# A helical minibinder against a DUF695 domain

A tryptophan on a β-strand marked this site on a DUF695 domain-containing protein from Actinomycetota, amid a surface rich in glutamates and aspartates. All structures and binding outcomes here were computed, not measured.

Target sequence: MRAYLPMTIDGVRNFYLQKSCVPEIVYAPTIKFITANPELDDEEAEYEISMIAARASGGFVIAVELAEKEVSQHNEETIEILHEIIWDRVEALFVYDSVEDELTWYATQEVGDYLQSVGNK

Starting binder: SRRLRRRLRYLFYRFAEEIDRAFIEFLREFRRERGGGDEEAREIERILLEIFNRFLEKMREFIEEIVRRL

Computed backbone of the complex, before any changes:
């Protein structure tokens, strides 16, 4: 299951350095979300959830892949998880531009260099 | 067209994730065949990753150009 973690720059930095996090909120295209939005296909639902997470973020969204057994509850736009998320589950970093309401994708191996380029401010 | 541009942008990002995954899997296979202690193999891997990350930077520029023209 693909899920989206809204974060601040400090949240991303801490997750990257510690290789784990306990997220406050986890957005996902749940069955309830898909059922409530029948006009959306699976890719559209995933995109809409990513933007919901982005608008709730402090400028960043981390995309992760979770196993079904790791999810304890499915809400409408969010899920509850049993354990911390480890860095190995991260699939992408998205940088959110709140002015344009847009995401920019970065690969996981680019995160370290990205954080160095912005972290000394 | 703004909604179409945003969706197309997202689809390109999903495509880029698949390319990145394939490249990382290639590097893991290269490491397995060469062994972790081979100093020449580690230098080659470092160079390949550096070049690939430059390719990813160009891919982001390409996606922005496409979206801008639409």
């Amino acid at each position: 299951m693909r899920a989206y973690l809204p974060m601040t720059i400090d949240g991303v930095r801490n997750f990257y350095l510690q290789k784990s996090c306990v997220p406050e909120i986890v957005y996902a295209p749940t069955i309830k979300f898909i059922t409530a939005n029948p006009e959306l296909d699976d890719e559209e639902a995933e995109y809409e959830i990513s933007m919901i997470a982005a608008r709730a973020s402090g400028g960043f969204v981390i995309a992760v892949e979770l196993a079904e057994k790791e999810v304890s509850q499915h809400n409408e736009e969010t899920i509850e998880i049993l354990h911390e998320i480890i860095w190995d589950r991260v699939e992408a970093l998205f940088v959110y531009d709140s002015v344009e309401d847009e995401l920019t994708w970065y690969a996981t191996q680019e995160v370290g260099d990205y954080l160095q380029s912005v972290g000394n401010k | 067209s703004r909604r179409l541009r945003r969706r197309l942008r997202y689809l390109f990002y999903r495509f880029a994730e698949e390319i990145d995954r394939a490249f990382i899997e290639f590097l893991r296979e290269f490491r397995r065949e060469r062994g972790g202690g081979d100093e020449e193999a580690r230098e080659i891997e470092r160079i390949l990753l550096e070049i690939f990350n430059r390719f990813l930077e160009k891919m982001r520029e390409f996606i922005e150009e496409i979206v801008r023209r639409l």

The first helix of the 70-residue binder ran from the target's acidic stretch around Glu44 to that tryptophan, Trp105. Its second helix met the target around Trp105, Gln109 and Glu110. Each candidate was a binder mutation made on the best design so far.

## 1. Leu11Ser

Of the starting design and the Leu11Ser candidate, the better predicted binder was the candidate. This first-helix leucine had only grazed target Glu43. Serine hydrogen-bonded to it, and binder Tyr10 now packed against it too, although binder Glu17 left target Ala92. A small hydroxyl probably suited the carboxylate better than a hydrocarbon did. The mutation was kept.

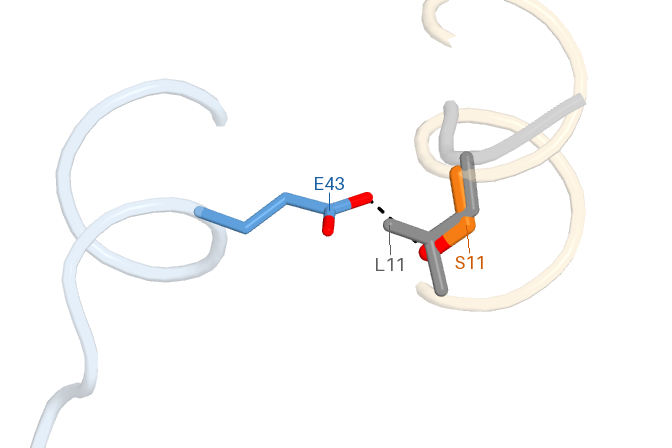
Leu11Ser beside target Glu43, with the old side chain gray, the new one orange and the target blue. Here and below, any dashes link polar atoms that lie close in one sampled model; the description keeps to bonds found in a majority of the models.

## 2. Arg5Lys

Under Arg5Lys, predicted binding was essentially unaffected. Neither side chain made steady contact with the target from this first-helix position, and the charge was conserved. Arginine stayed.

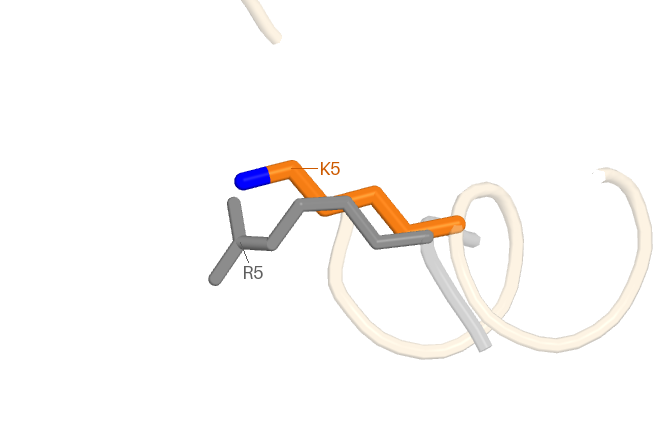
Arg5Lys, with no target residue near enough to draw.

## 3. Ala16Leu

Carrying Ala16Leu, the binder improved in modelled binding over the best design so far. Both residues packed on target Trp105 from the first helix, but leucine plausibly covered more of the indole ring. Binder Glu17 gained a hydrogen bond to Trp105. Binder Arg9 bonded to target Thr104 and the Leu103 backbone, while binder Tyr13 lost its bond to that backbone. Leu16 was carried forward with Ser11.

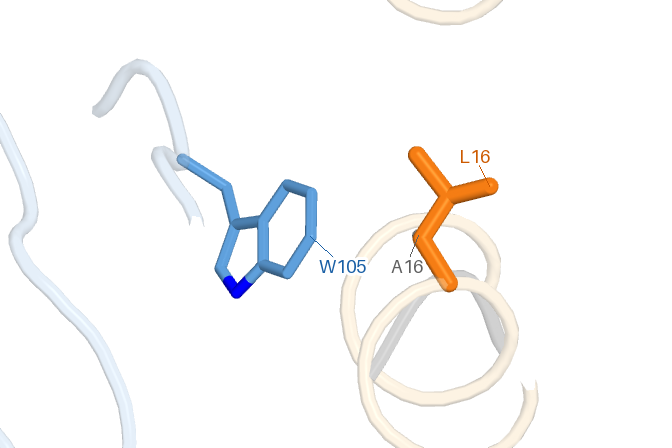
Ala16Leu against target Trp105.

## 4. Arg7Gln

The Arg7Gln mutation left predicted affinity about the same. The first-helix arginine had formed salt bridges with target Asp41, Glu43 and Glu44. Glutamine hydrogen-bonded to Glu44 and packed on target Tyr47, so a neutral polar group apparently sufficed. It was not adopted.

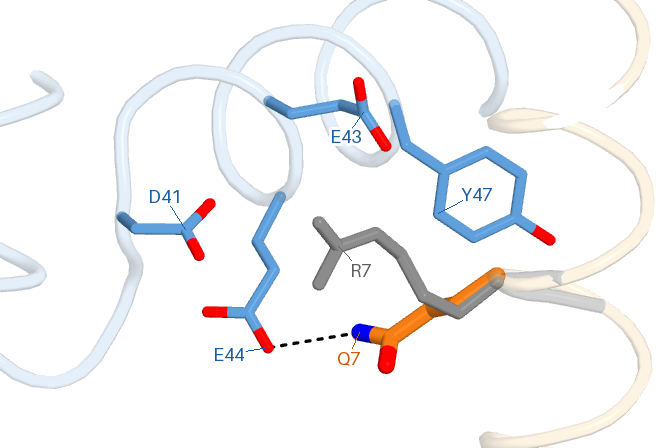
Arg7Gln among target Asp41, Glu43, Glu44 and Tyr47.

## 5. Arg3Glu

Between the best design so far and Arg3Glu, neither was the clearly better predicted binder. Near the binder's N-terminus, a salt bridge to target Glu48 became a like-charge pairing. A new hydrogen bond to target Tyr47 may have compensated. Arginine remained.

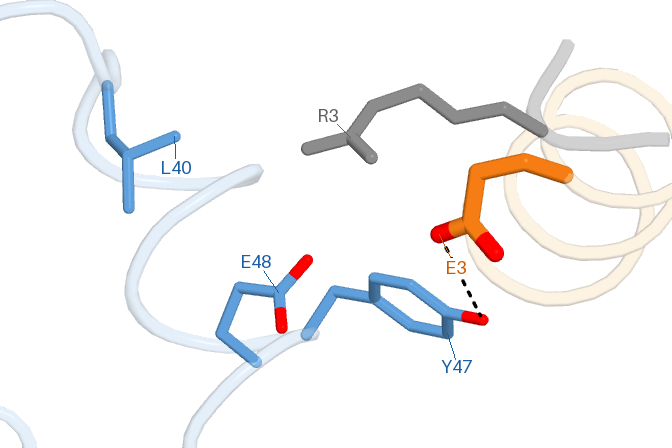
Arg3Glu near target Leu40, Tyr47 and Glu48.

## 6. Lys58Val

With Lys58Val, computed binding hardly moved. This second-helix position had no lasting target contact with either residue, which probably explained the indifference. Lysine was retained.

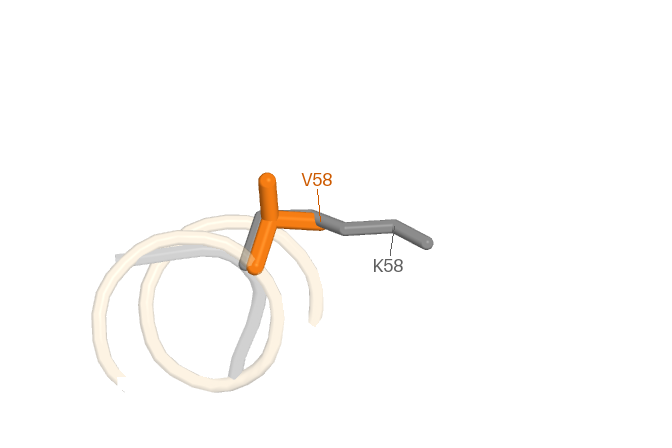
Lys58Val, with no target residue close enough to show.

## 7. Arg31Lys

Carrying Arg31Lys, the binder was about unchanged in predicted binding. Late in the first helix, neither residue engaged the target steadily. A salt bridge appeared elsewhere, between binder Arg3 and target Glu44, without evident benefit. The mutation was set aside.

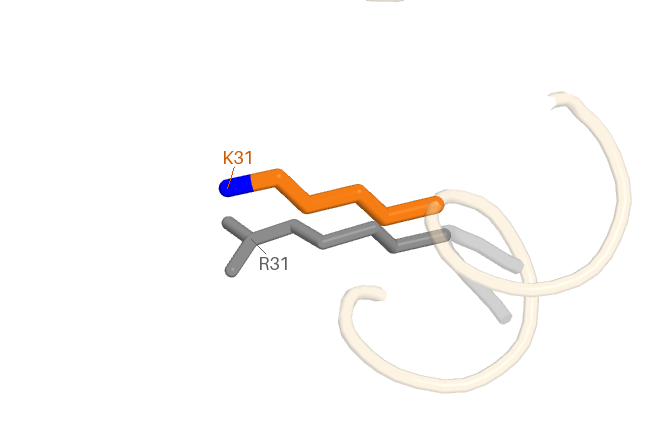
Arg31Lys, too far from the target for any of its residues to be drawn.

## 8. Arg21Lys

Arg21Lys spared predicted affinity. Lysine preserved the first helix's salt bridge to target Glu91, suggesting that either cation served. Binder Glu17 lost its hydrogen bond to target Trp105 at no apparent cost. Arginine stayed.

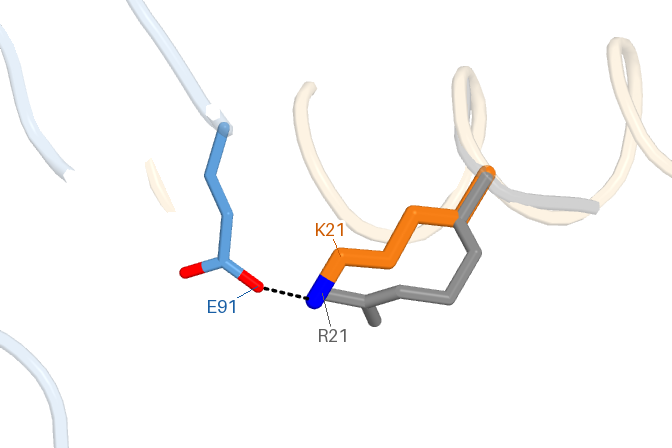
Arg21Lys facing target Glu91.

## 9. Arg9Gly

Arg9Gly and the best design so far were predicted to bind about equally. Glycine gave up the first-helix arginine's salt bridge to target Glu102 and its hydrogen bonds to target Thr104 and the Leu103 backbone. Packing shifted elsewhere, but the contacts did not explain why so large a loss was tolerated. Glycine was not kept.

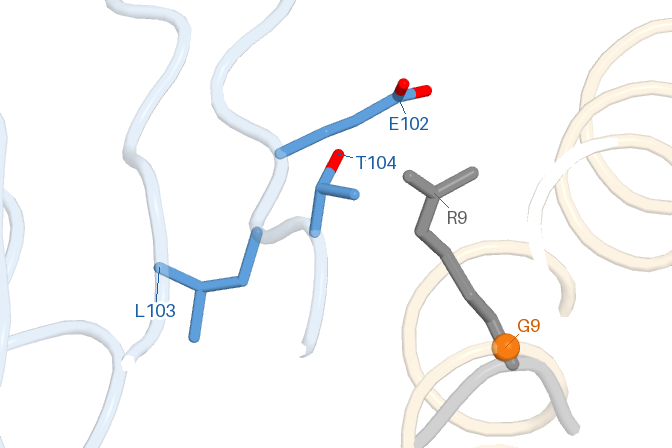
Arg9Gly alongside target Glu102, Leu103 and Thr104.

## 10. Asp20Phe

Under Asp20Phe, predicted binding was worse. The first-helix aspartate had hydrogen-bonded to target Gln109, whereas phenylalanine packed against Gln109 and target Ala107. Binder Leu49 lost its packing on Gln109, and binder Glu17 its bond to target Trp105. The ring may have crowded a spot better suited to a small polar group. It was rejected.

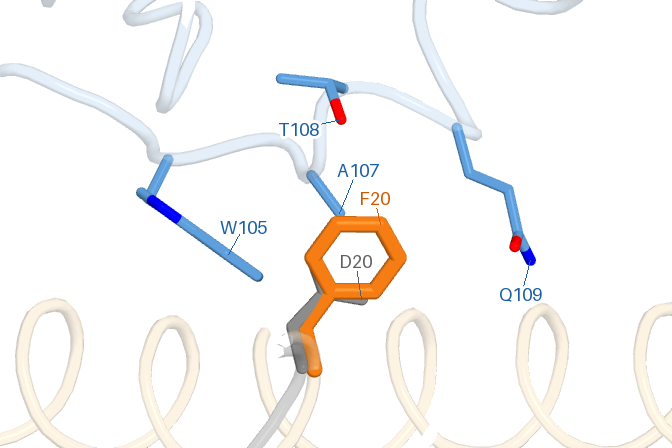
Asp20Phe near target Trp105, Ala107, Thr108 and Gln109.

## 11. Tyr10Phe

Carrying Tyr10Phe, the binder roughly matched the best design so far in modelled binding. Removing the hydroxyl cost hydrogen bonds to target Tyr4 and Glu46, along with contact with target Phe94. The ring still packed from the first helix onto target Glu43, Glu46 and Tyr47, which apparently sufficed. Tyrosine remained.

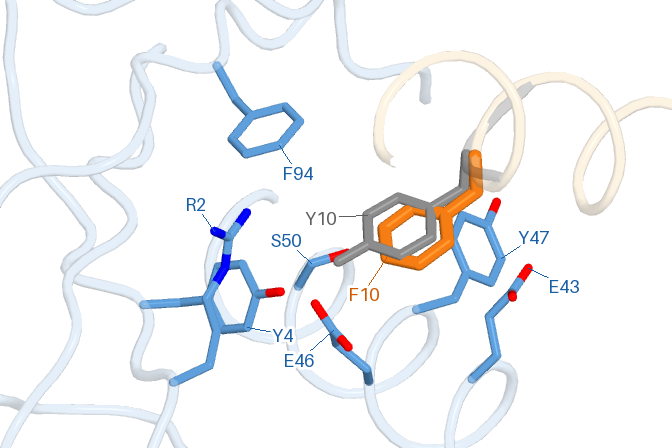
Tyr10Phe among target Arg2, Tyr4, Glu43, Glu46, Tyr47, Ser50 and Phe94.

## 12. Arg14Leu

The Arg14Leu mutation had little effect on predicted affinity. Midway along the first helix, arginine had formed a salt bridge with target Glu46 while lying close to the positive target Arg2. Leucine packed on target Glu43 instead, perhaps shedding attraction and repulsion in similar measure. It was not carried forward.

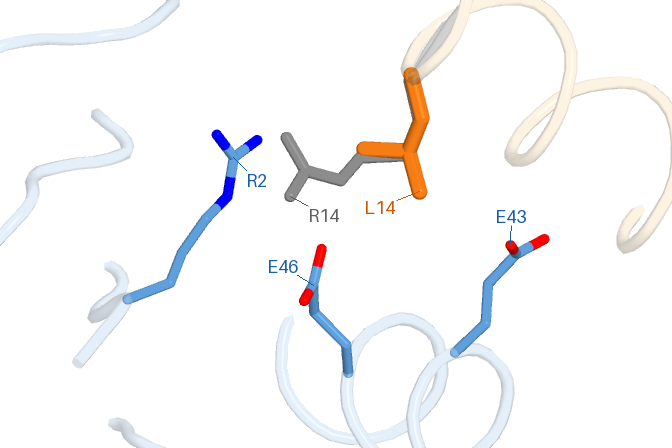
Arg14Leu near target Arg2, Glu43 and Glu46.

## 13. Phe52Gln

Neither Phe52Gln nor the best design so far emerged as the stronger predicted binder. Both side chains merely brushed target Gln109 from the second helix, leaving little to gain or lose. Phenylalanine stayed.

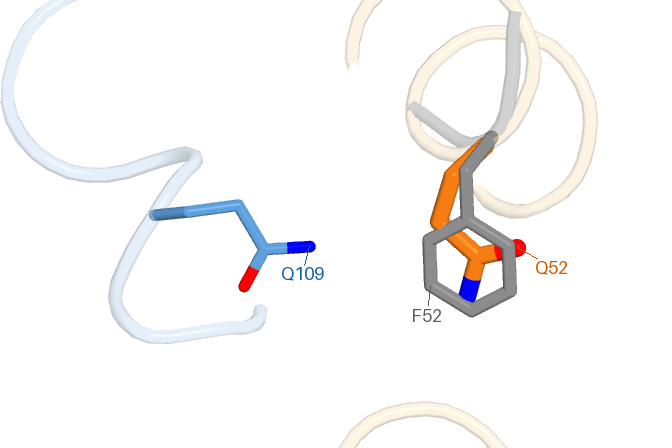
Phe52Gln beside target Gln109.

## 14. Arg14Pro

With Arg14Pro, computed binding worsened. Proline made no steady target contact, and binder Arg6, Arg7 and Arg9 lost polar contacts further back along the helix. Leucine had given up the salt bridge to target Glu46 without penalty, so the likelier cause was helix distortion by proline, which lacks a backbone amide hydrogen. The candidate was dropped.

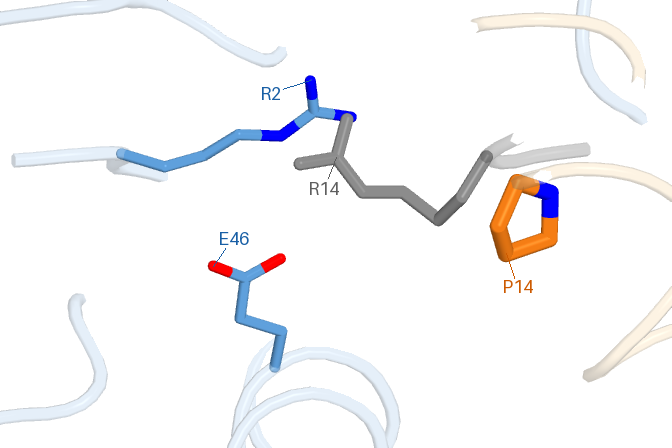
Arg14Pro near target Arg2 and Glu46.

## 15. Glu17Asp

Carrying Glu17Asp, the binder was impaired in predicted binding. The shorter first-helix side chain kept the salt bridge to target Arg2 and the packing on target Trp105, but lost the hydrogen bond to Trp105. Binder Arg6 also let go of target Asp101, and binder Arg21 approached the like-charged target Arg2. The Trp105 bond had vanished harmlessly under Arg21Lys, so a broader shift in fit seemed the likelier cause. Glutamate was retained.

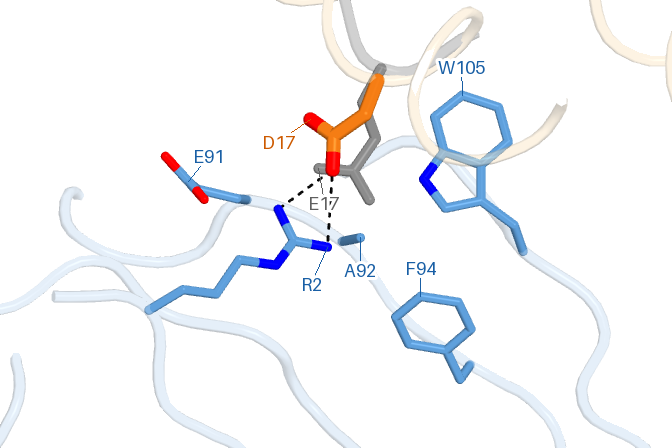
Glu17Asp among target Arg2, Glu91, Ala92, Phe94 and Trp105.

## 16. Arg6Leu

Arg6Leu left expected affinity about where it was. Early in the first helix, leucine gave up arginine's salt bridge and backbone hydrogen bond to target Asp101, but escaped the nearby positive charge of target Arg55. It still packed on target Tyr47 and added contact with target Glu102, plausibly an even trade. It was not adopted.

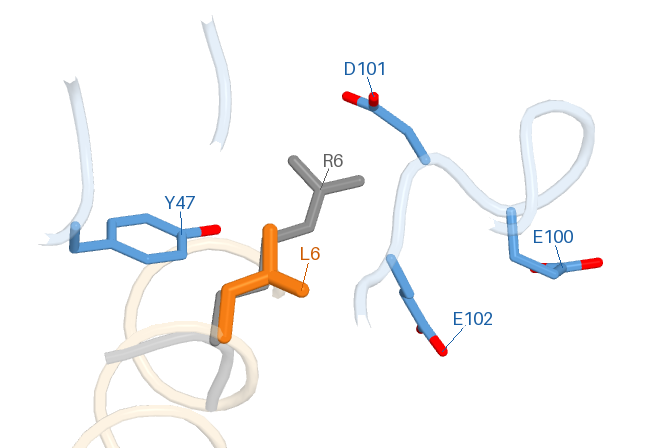
Arg6Leu near target Tyr47, Glu100, Asp101 and Glu102.

## What the target wants

The best design overall carried Leu11Ser + Ala16Leu. It was predicted to bind far better than the start, with a confidently modelled interface.

Final binder: SRRLRRRLRYSFYRFLEEIDRAFIEFLREFRRERGGGDEEAREIERILLEIFNRFLEKMREFIEEIVRRL

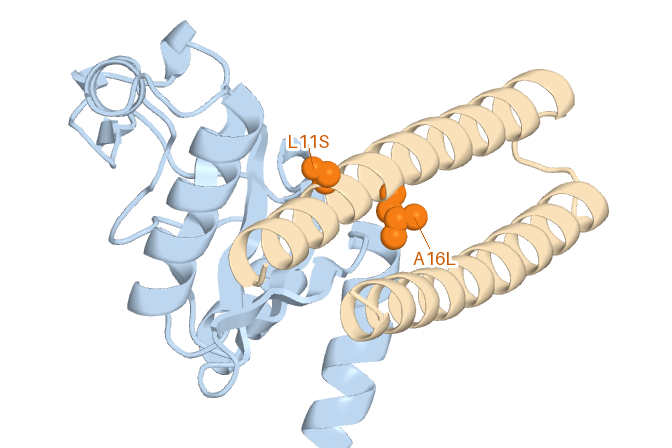
The final complex, with the target pale blue, the binder pale orange and the side chains changed from the start as orange spheres.

The predictions favored a small hydrogen-bonding side chain at binder position 11, facing target Glu43, and a hydrophobe larger than alanine at 16, against target Trp105. Around that tryptophan they preferred glutamate's reach at binder position 17 and aspartate over phenylalanine at 20, beside target Gln109. Either tyrosine or phenylalanine served at binder position 10, and either cation at 21.

Binder Tyr13, Leu56 and Arg60 also contacted target Trp105, and binder Asn53 bonded to target Gln109, but none was varied. Binder arginines 3, 6, 7, 9 and 14 complemented the acidic surface, yet each could be replaced singly with little predicted change; removing several together was not tested. The predictions argued against proline within the contacting helix, a shortened acid at 17 and a bulky ring at 20.